Side-chain choices for an antibody against a DUF4258 protein

The target is a bacterial DUF4258 domain-containing protein: MTTQFTGMKIFSTTLARDREAMGDNITRWIHDNQQLEIVDKIVTQSSDKEFHCLTITLFYRERPRP

The starting binder is an antibody Fv: VH: QITLKESGPTLVKPTQTLTLTCTFSGFSLSTDITLDSWIRQPPGKALEWLAFIVRKDLKANNPSLKSRLTVTKDTSKNQVVLTMTNMDPVDTATYYCARGGHAILDEYWGQGTLVTVSS VL: DIQMTQSPSSLSTSVGDRVTITCRASQGIQSELAWYQQKPGKAPKLLIYEASNLASGVASRFSGSGSGTDFTFTISSLQPEDVATYFCQQYEVQPFTFGQGTKLEIK

The two are predicted to dock like this:
Amino acid sequence: MTTQFTGMKIFSTTLARDREAMGDNITRWIHDNQQLEIVDKIVTQSSDKEFHCLTITLFYRERPRP
Amino acid sequence: QITLKESGPTLVKPTQTLTLTCTFSGFSLSTDITLDSWIRQPPGKALEWLAFIVRKDLKANNPSLKSRLTVTKDTSKNQVVLTMTNMDPVDTATYYCARGGHAILDEYWGQGTLVTVSS
Amino acid sequence: DIQMTQSPSSLSTSVGDRVTITCRASQGIQSELAWYQQKPGKAPKLLIYEASNLASGVASRFSGSGSGTDFTFTISSLQPEDVATYFCQQYEVQPFTFGQGTKLEIK
């Protein structure tokens, strides 16, 4: 699959309870930006000394015209 | 310890092709999911984004340099390679590689390598 | 290309002072903006992403705000080790352009 994108949006959190809010924030952001097409994503989970960080990066472009 | 190290020539002649390699070590994330970038900074000037690559089908080059740039990633060697054709003295700059971490943006940077383009 | 204009281009102030640097985009970039610190002879260091999120390991005296076209970077109480040049970068639309930088010095 050839992927072209113009920009990216990053969501990140370190708290487990905030992960549910992250899902809502992602859904809301997508709803508010319907002119954009999500063409890929990266989900990373990393550890520092005491905490895990969950990061979701959405790669997007403008929706093509028919 | 997390490190990024740029390697390649520090002096090239006009019209030659520059090849720079960034070698990553100490990262726990697989190279096929990291966002890896090349950025340059001419002496005394602003940073200029050149390219980035996550994987073969998720990459981008700066449009002003698109035909001159090729970026590839070798996940087995933990390396990203930049090739830039037809070098000119205006391309003299410090070249940095960078890798996204928690923020997926250029969170980790190499020390940079000065590439001088001169006869 | 989206032009990123920083203000001021240089600033000299005292330890303990509040520092404010602004970045203006030539068109709306939502919140897709990062702030970097670069010390002489060193690579840039990411401080802020998504306009206001503090990067891992970055001191809490650093903060960012804004959306759309106008963005602000703040150091709440300047420390000696904060002497550096600060850059913004937008990543809303390729190419991901940087501001020209703000050089920060201590009197």

The site lies mostly on the target's strands, where nonpolar Phe5, Met8, Ile10 and Phe59 mix with threonines and the charged Lys9 and Asp40. Target residues have no prefix, while H: and L: mark the antibody's heavy and light chains, each numbered sequentially. All structures and changes in binding here come from computation, not measurement. Each mutant is made from, and compared with, the best design so far, called the template.

What happens with lysine in place of H:Arg55, a CDR-H2 residue that forms a salt bridge with Asp40?

Prediction: Computed binding stays about level, and the template stands. Lysine makes only marginal contact with Asp40, which suggests that this salt bridge contributes little.

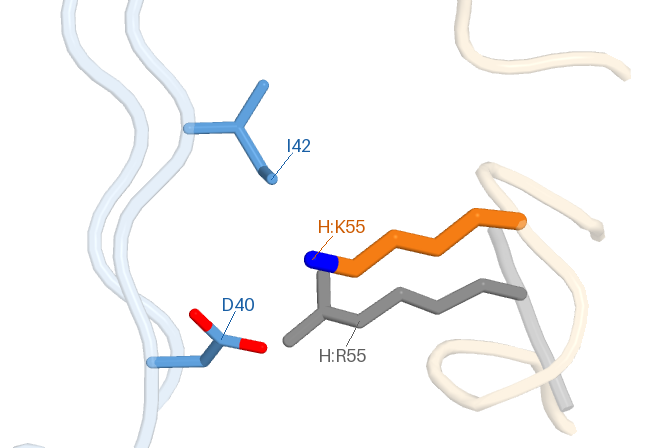
Lysine (orange, new) in place of H:Arg55 (gray, old), with the target's Asp40 and Ile42 in blue. These views use one predicted model apiece and draw its polar contacts as dashes; only those that persist from model to model count as bonds in the text.

L:Tyr91 in CDR-L3 rests against Met8. How does arginine fare in its place?

Prediction: The modelled interaction gets weaker, so tyrosine stays. The mutant cannot be placed reliably on the target, leaving no contacts to interpret, though a charge may be unwelcome beside nonpolar Met8.

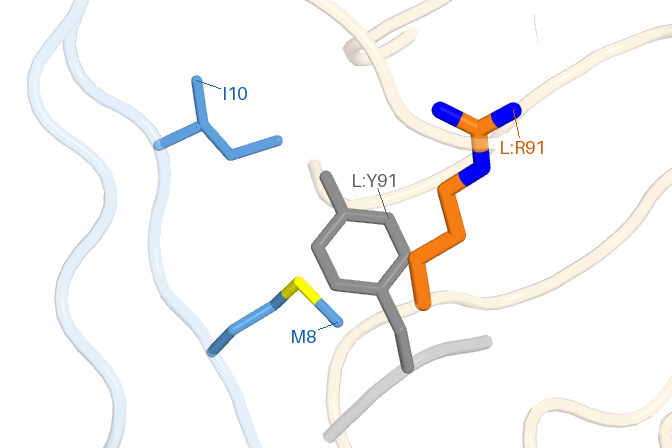
Arginine in place of L:Tyr91, with Met8 and Ile10.

What about tryptophan in place of H:Leu58, which lies in CDR-H2 against Phe5, Asp40 and Phe59?

Prediction: Predicted affinity is lower, and leucine is retained. The structure of this complex is uncertain, so it is only a guess that the double ring is too bulky for the space.

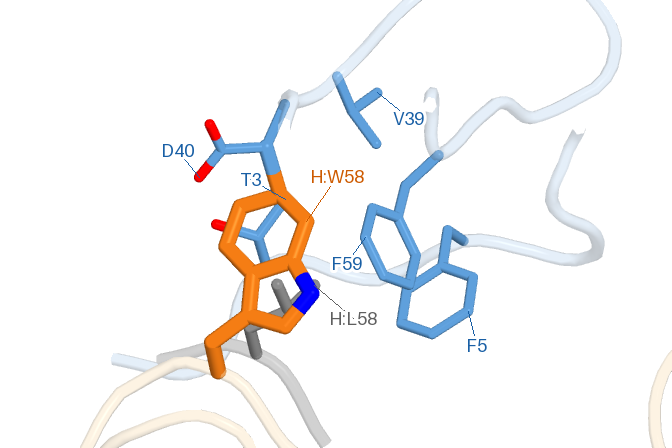
Tryptophan in place of H:Leu58, with Phe5, Asp40 and Phe59.

In CDR-L1, L:Glu32 lies against Lys9 and forms a salt bridge with it. What does asparagine do in its place?

Prediction: Computed binding goes up, and this mutant becomes the template. Asparagine hydrogen-bonds to Tyr60 and the backbone of Met8. These bonds apparently outweigh the loss of the salt bridge and of a contact between L:Phe96 and Met8.

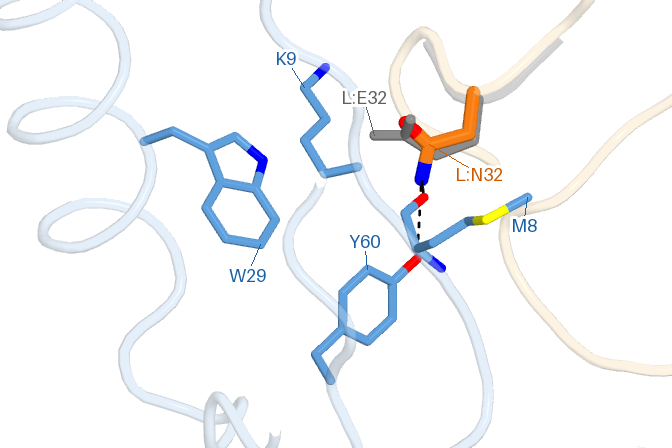
Asparagine in place of L:Glu32, with Met8, Lys9 and Tyr60.

L:Glu92 in CDR-L3 hydrogen-bonds to Tyr60 through both backbone and side chain. What follows from phenylalanine in its place?

Prediction: The modelled interaction gets stronger, and phenylalanine joins the template. The backbone bond survives, and the ring lies against Tyr60, which may prefer an aromatic neighbour to an acid. New hydrogen bonds from the H:His102 backbone to Thr44 and from L:Gln30 to Asn33 may also help.

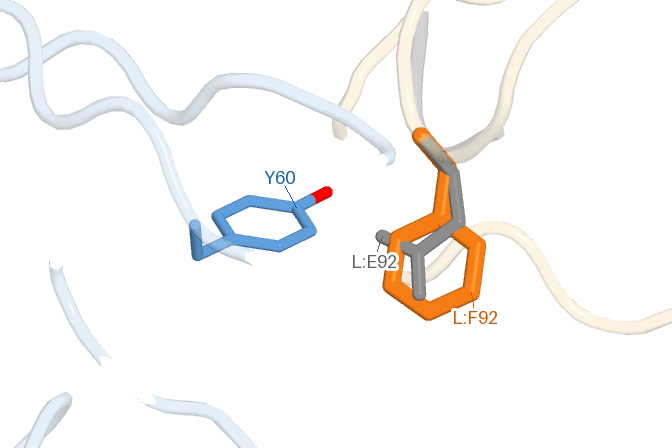
Phenylalanine in place of L:Glu92, with Tyr60.

H:His102 in CDR-H3 touches Ser46 and Cys53, while its backbone hydrogen-bonds to Thr44 and Thr55. What is the effect of leucine in its place?

Prediction: Predicted binding is much the same, so histidine remains. Leucine touches Gln45 and Cys53 and preserves the backbone bonds, while H:Leu58 loses contact with Ile42. The backbone probably matters more here than the side chain.

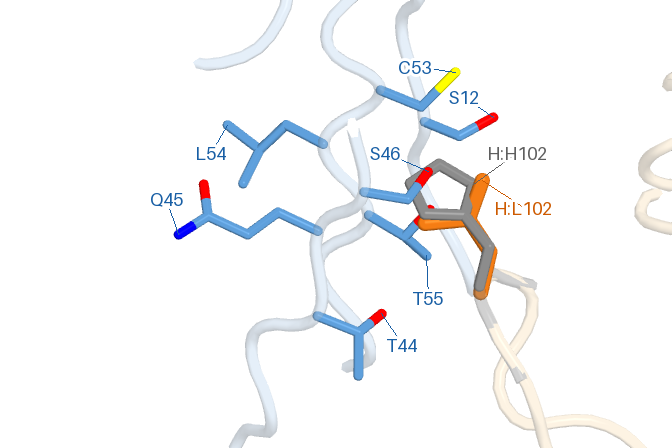
Leucine in place of H:His102, with Thr44, Gln45, Ser46, Cys53 and Thr55.

L:Tyr91 now contacts Met8 and Ile10 and pairs its backbone with that of Met8. How does asparagine do in its place?

Prediction: The predicted effect is negative, and the template keeps tyrosine. Asparagine holds on to Met8 and even adds a hydrogen bond to its backbone, but no longer reaches Ile10. Together with the arginine result, this points to a need for the ring's broad nonpolar face.

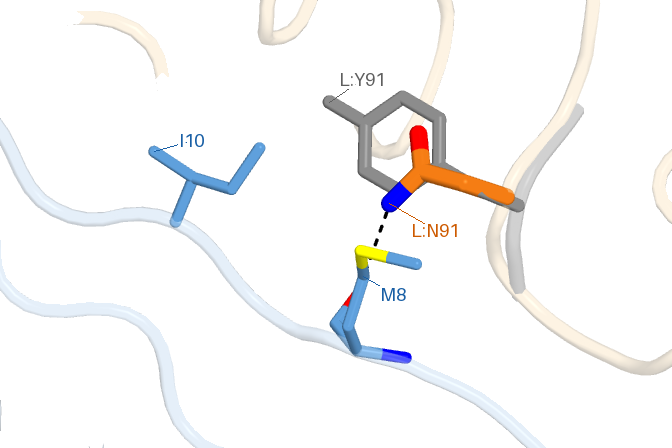
Asparagine in place of L:Tyr91, with Met8 and Ile10.

What comes of tyrosine in place of L:Phe92, whose ring and backbone both engage Tyr60?

Prediction: Computed binding hardly moves, and phenylalanine stays. Tyrosine makes the same contacts, so its extra hydroxyl seems neither useful nor costly.

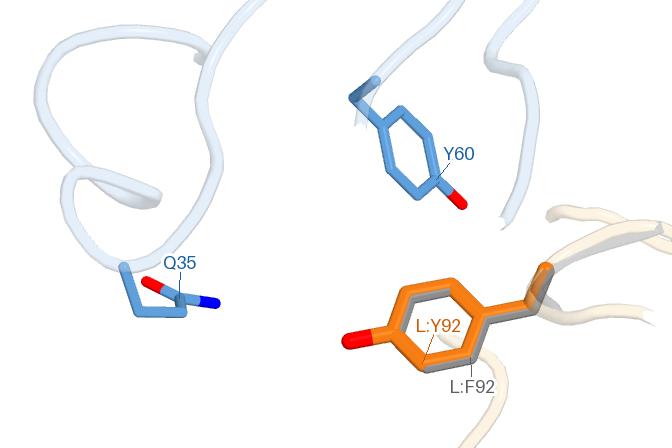
Tyrosine in place of L:Phe92, with Gln35 and Tyr60.

L:Gln30 in CDR-L1 hydrogen-bonds to Trp29 and Asn33. What if phenylalanine takes its place?

Prediction: Predicted binding is weaker, and the replacement is dropped. The ring leans on Asn33 but cannot supply the amide's hydrogen bonds, the likely cause of the decline. Elsewhere, L:Phe96 gains contact with Phe5 and H:Phe52 loses contact with Phe59.

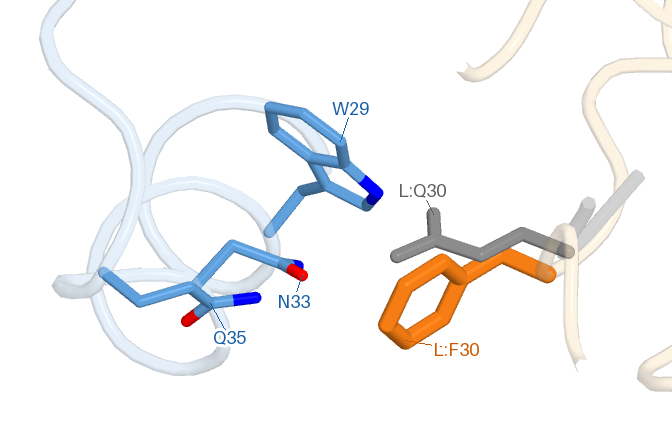
Phenylalanine in place of L:Gln30, with Trp29, Asn33 and Gln35.

How does the interface respond to glutamine in place of H:Ile104, a CDR-H3 residue lying against Ile10 and Thr57?

Prediction: The predicted effect is neutral, and isoleucine is kept. Glutamine touches Thr55 and Thr57 and hydrogen-bonds to Thr44, but the Ile10 contact goes, as does the bond from H:His102 to Thr44. The gains and losses plausibly cancel.

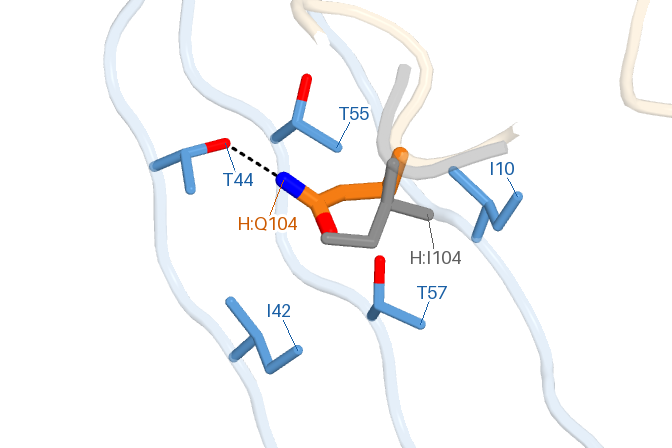
Glutamine in place of H:Ile104, with Ile10, Thr44, Thr55 and Thr57.

H:Leu35 in CDR-H1 touches Met8 and Phe59. What does tryptophan bring in its place?

Prediction: Predicted affinity is about the same, leaving the template as it is. Tryptophan meets Ile42 instead, apparently an even exchange of nonpolar contacts.

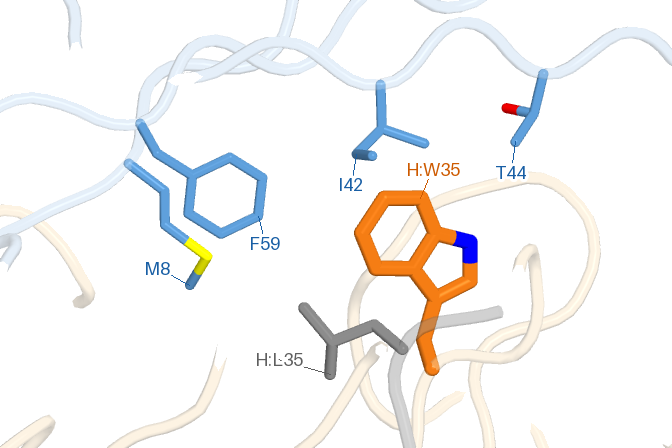
Tryptophan in place of H:Leu35, with Met8, Ile42 and Phe59.

What results from arginine in place of H:Leu58, which in this template contacts Phe5, Asp40, Ile42 and Phe59?

Prediction: Computed binding goes down, so leucine stays. Arginine gains a salt bridge with Asp40 and a hydrogen bond to the Val39 backbone, yet it loses Ile42, and H:Asp57 loses its backbone pairing with Thr3. As with tryptophan, a larger side chain may disturb the fit of the loop.

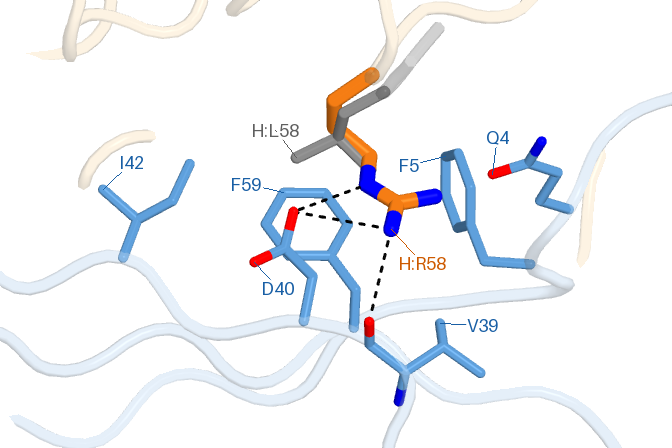
Arginine in place of H:Leu58, with Phe5, Val39, Asp40, Ile42 and Phe59.

L:Phe96 in CDR-L3 sits against Gly7. What happens with asparagine in its place?

Prediction: The modelled interaction gets far weaker, and phenylalanine is retained. Asparagine only grazes Met8. Because glycine has no side chain, a large ring can lie close over it, and a small polar replacement probably leaves a gap.

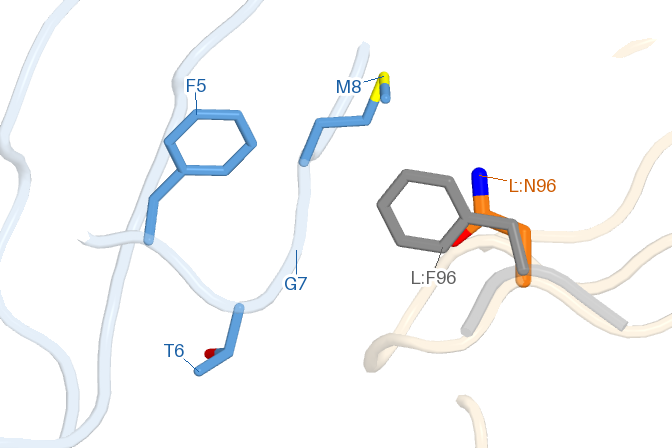
Asparagine in place of L:Phe96, with Phe5, Thr6, Gly7 and Met8.

And arginine in place of H:Leu35, the neighbour of Met8 and Phe59?

Prediction: There is little change in computed binding, and leucine remains. Arginine still touches Met8, perhaps through the nonpolar part of its chain. Given the tryptophan result, this position looks tolerant.

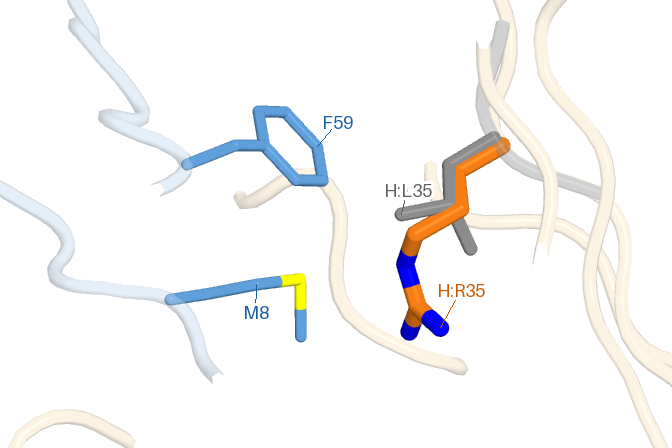
Arginine in place of H:Leu35, with Met8 and Phe59.

L:Glu50 in CDR-L2 lies against Lys9 and Ile10, with a salt bridge to the former and a hydrogen bond to the latter's backbone. How does proline fare in its place?

Prediction: Predicted affinity is lower, so glutamate stays. Proline merely brushes Ile10, and the adjacent L:Tyr49 loses its hold on Ser12. The loss of this polar network, which proline cannot rebuild, is the likely cause.

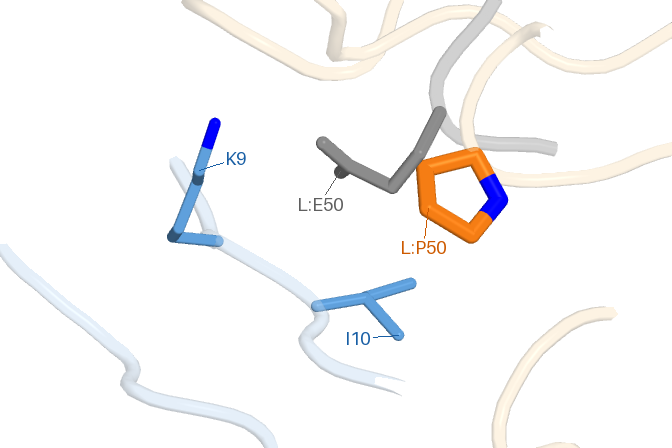
Proline in place of L:Glu50, with Lys9 and Ile10.

L:Gln94 in CDR-L3 hydrogen-bonds to the Phe5 backbone and pairs its own backbone with that of Thr6. What does alanine do in its place?

Prediction: Predicted binding is stronger, and alanine enters the template. It keeps the backbone pairing and rests against Thr6. In CDR-H2, H:Lys59 gains a backbone pairing with Thr3, H:Leu58 trades Ile42 for Thr3, and H:Val54 takes over from H:Phe52 against Phe59. The L:Phe92 ring, meanwhile, leaves Tyr60. The smaller side chain may let the loops settle better along the strand, though no single contact clearly explains the gain.

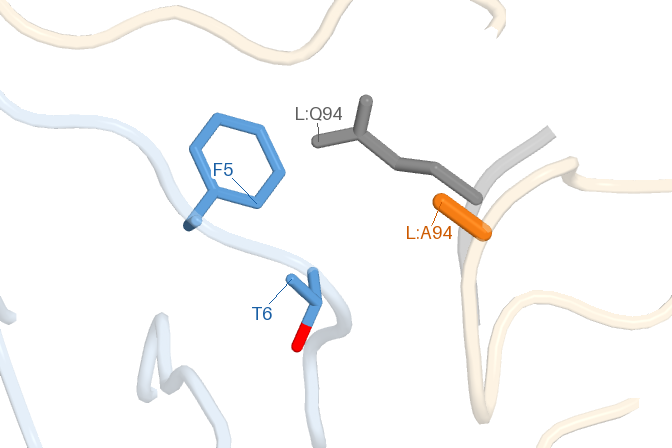
Alanine in place of L:Gln94, with Phe5 and Thr6.

What about aspartate in place of L:Asn32, which now hydrogen-bonds to Lys9, Tyr60 and the Met8 backbone?

Prediction: The predicted effect is negative, and asparagine is kept. Aspartate forms a salt bridge with Lys9 and still bonds to Tyr60, but the Met8 bond disappears and L:Glu50 no longer lies snugly against Lys9. Like glutamate earlier, it lacks the amide's hydrogen-bond donor, which seems to matter more here than charge.

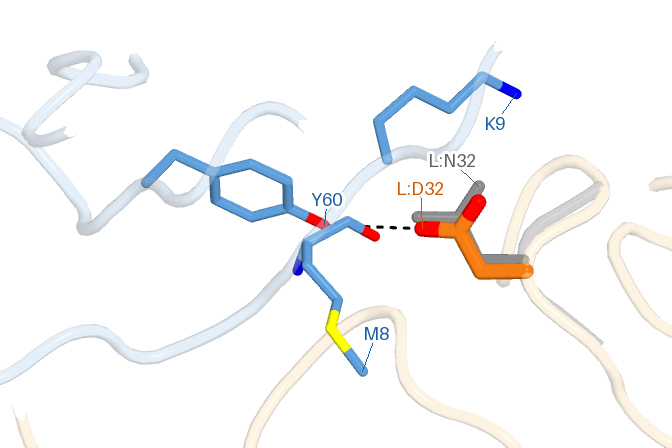
Aspartate in place of L:Asn32, with Met8, Lys9 and Tyr60.

The best design overall has asparagine in place of L:Glu32, phenylalanine in place of L:Glu92 and alanine in place of L:Gln94. Its predicted binding is far stronger than that of the start, and its interface is modelled with confidence.

Its sequence is: VH: QITLKESGPTLVKPTQTLTLTCTFSGFSLSTDITLDSWIRQPPGKALEWLAFIVRKDLKANNPSLKSRLTVTKDTSKNQVVLTMTNMDPVDTATYYCARGGHAILDEYWGQGTLVTVSS VL: DIQMTQSPSSLSTSVGDRVTITCRASQGIQSNLAWYQQKPGKAPKLLIYEASNLASGVASRFSGSGSGTDFTFTISSLQPEDVATYFCQQYFVAPFTFGQGTKLEIK

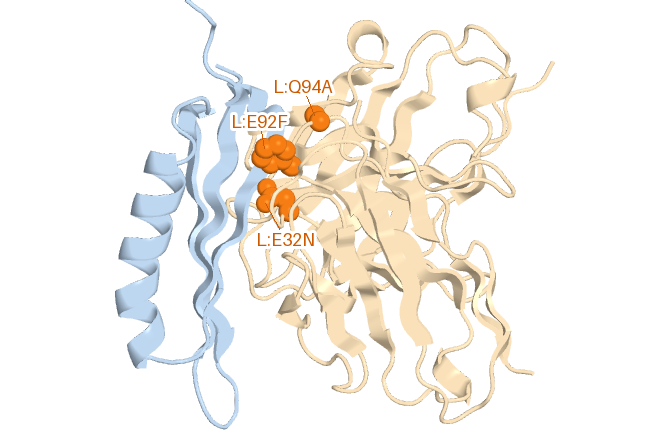
The whole final complex, with the target pale blue, the binder pale orange and the side chains that differ from the start as orange spheres.

The predictions favor a binder that pairs backbone to backbone with the stretch from Thr3 to Met8, through H:Asp57, H:Lys59, L:Ala94 and L:Tyr91, and covers the nonpolar surface nearby. That calls for aromatic rings at L:Tyr91 and especially L:Phe96, a medium nonpolar side chain at H:Leu58 and a small one at L:Ala94. At L:92, either phenylalanine or tyrosine is preferred to glutamate. Among polar contacts, the predictions favor amides at L:Gln30 and L:Asn32, and glutamate at L:50 beside Lys9. H:Leu35, H:Arg55, H:His102 and H:Ile104 tolerate the replacements tried.

They argue against giving up the rings at L:91 and L:96, enlarging H:58, removing the hydrogen-bonding groups at L:30 and L:50, or putting an acid at L:32. An opposite charge on the target is not reason enough to add a charged residue, since the new salt bridges at H:58 and L:32 both come with weaker predicted binding.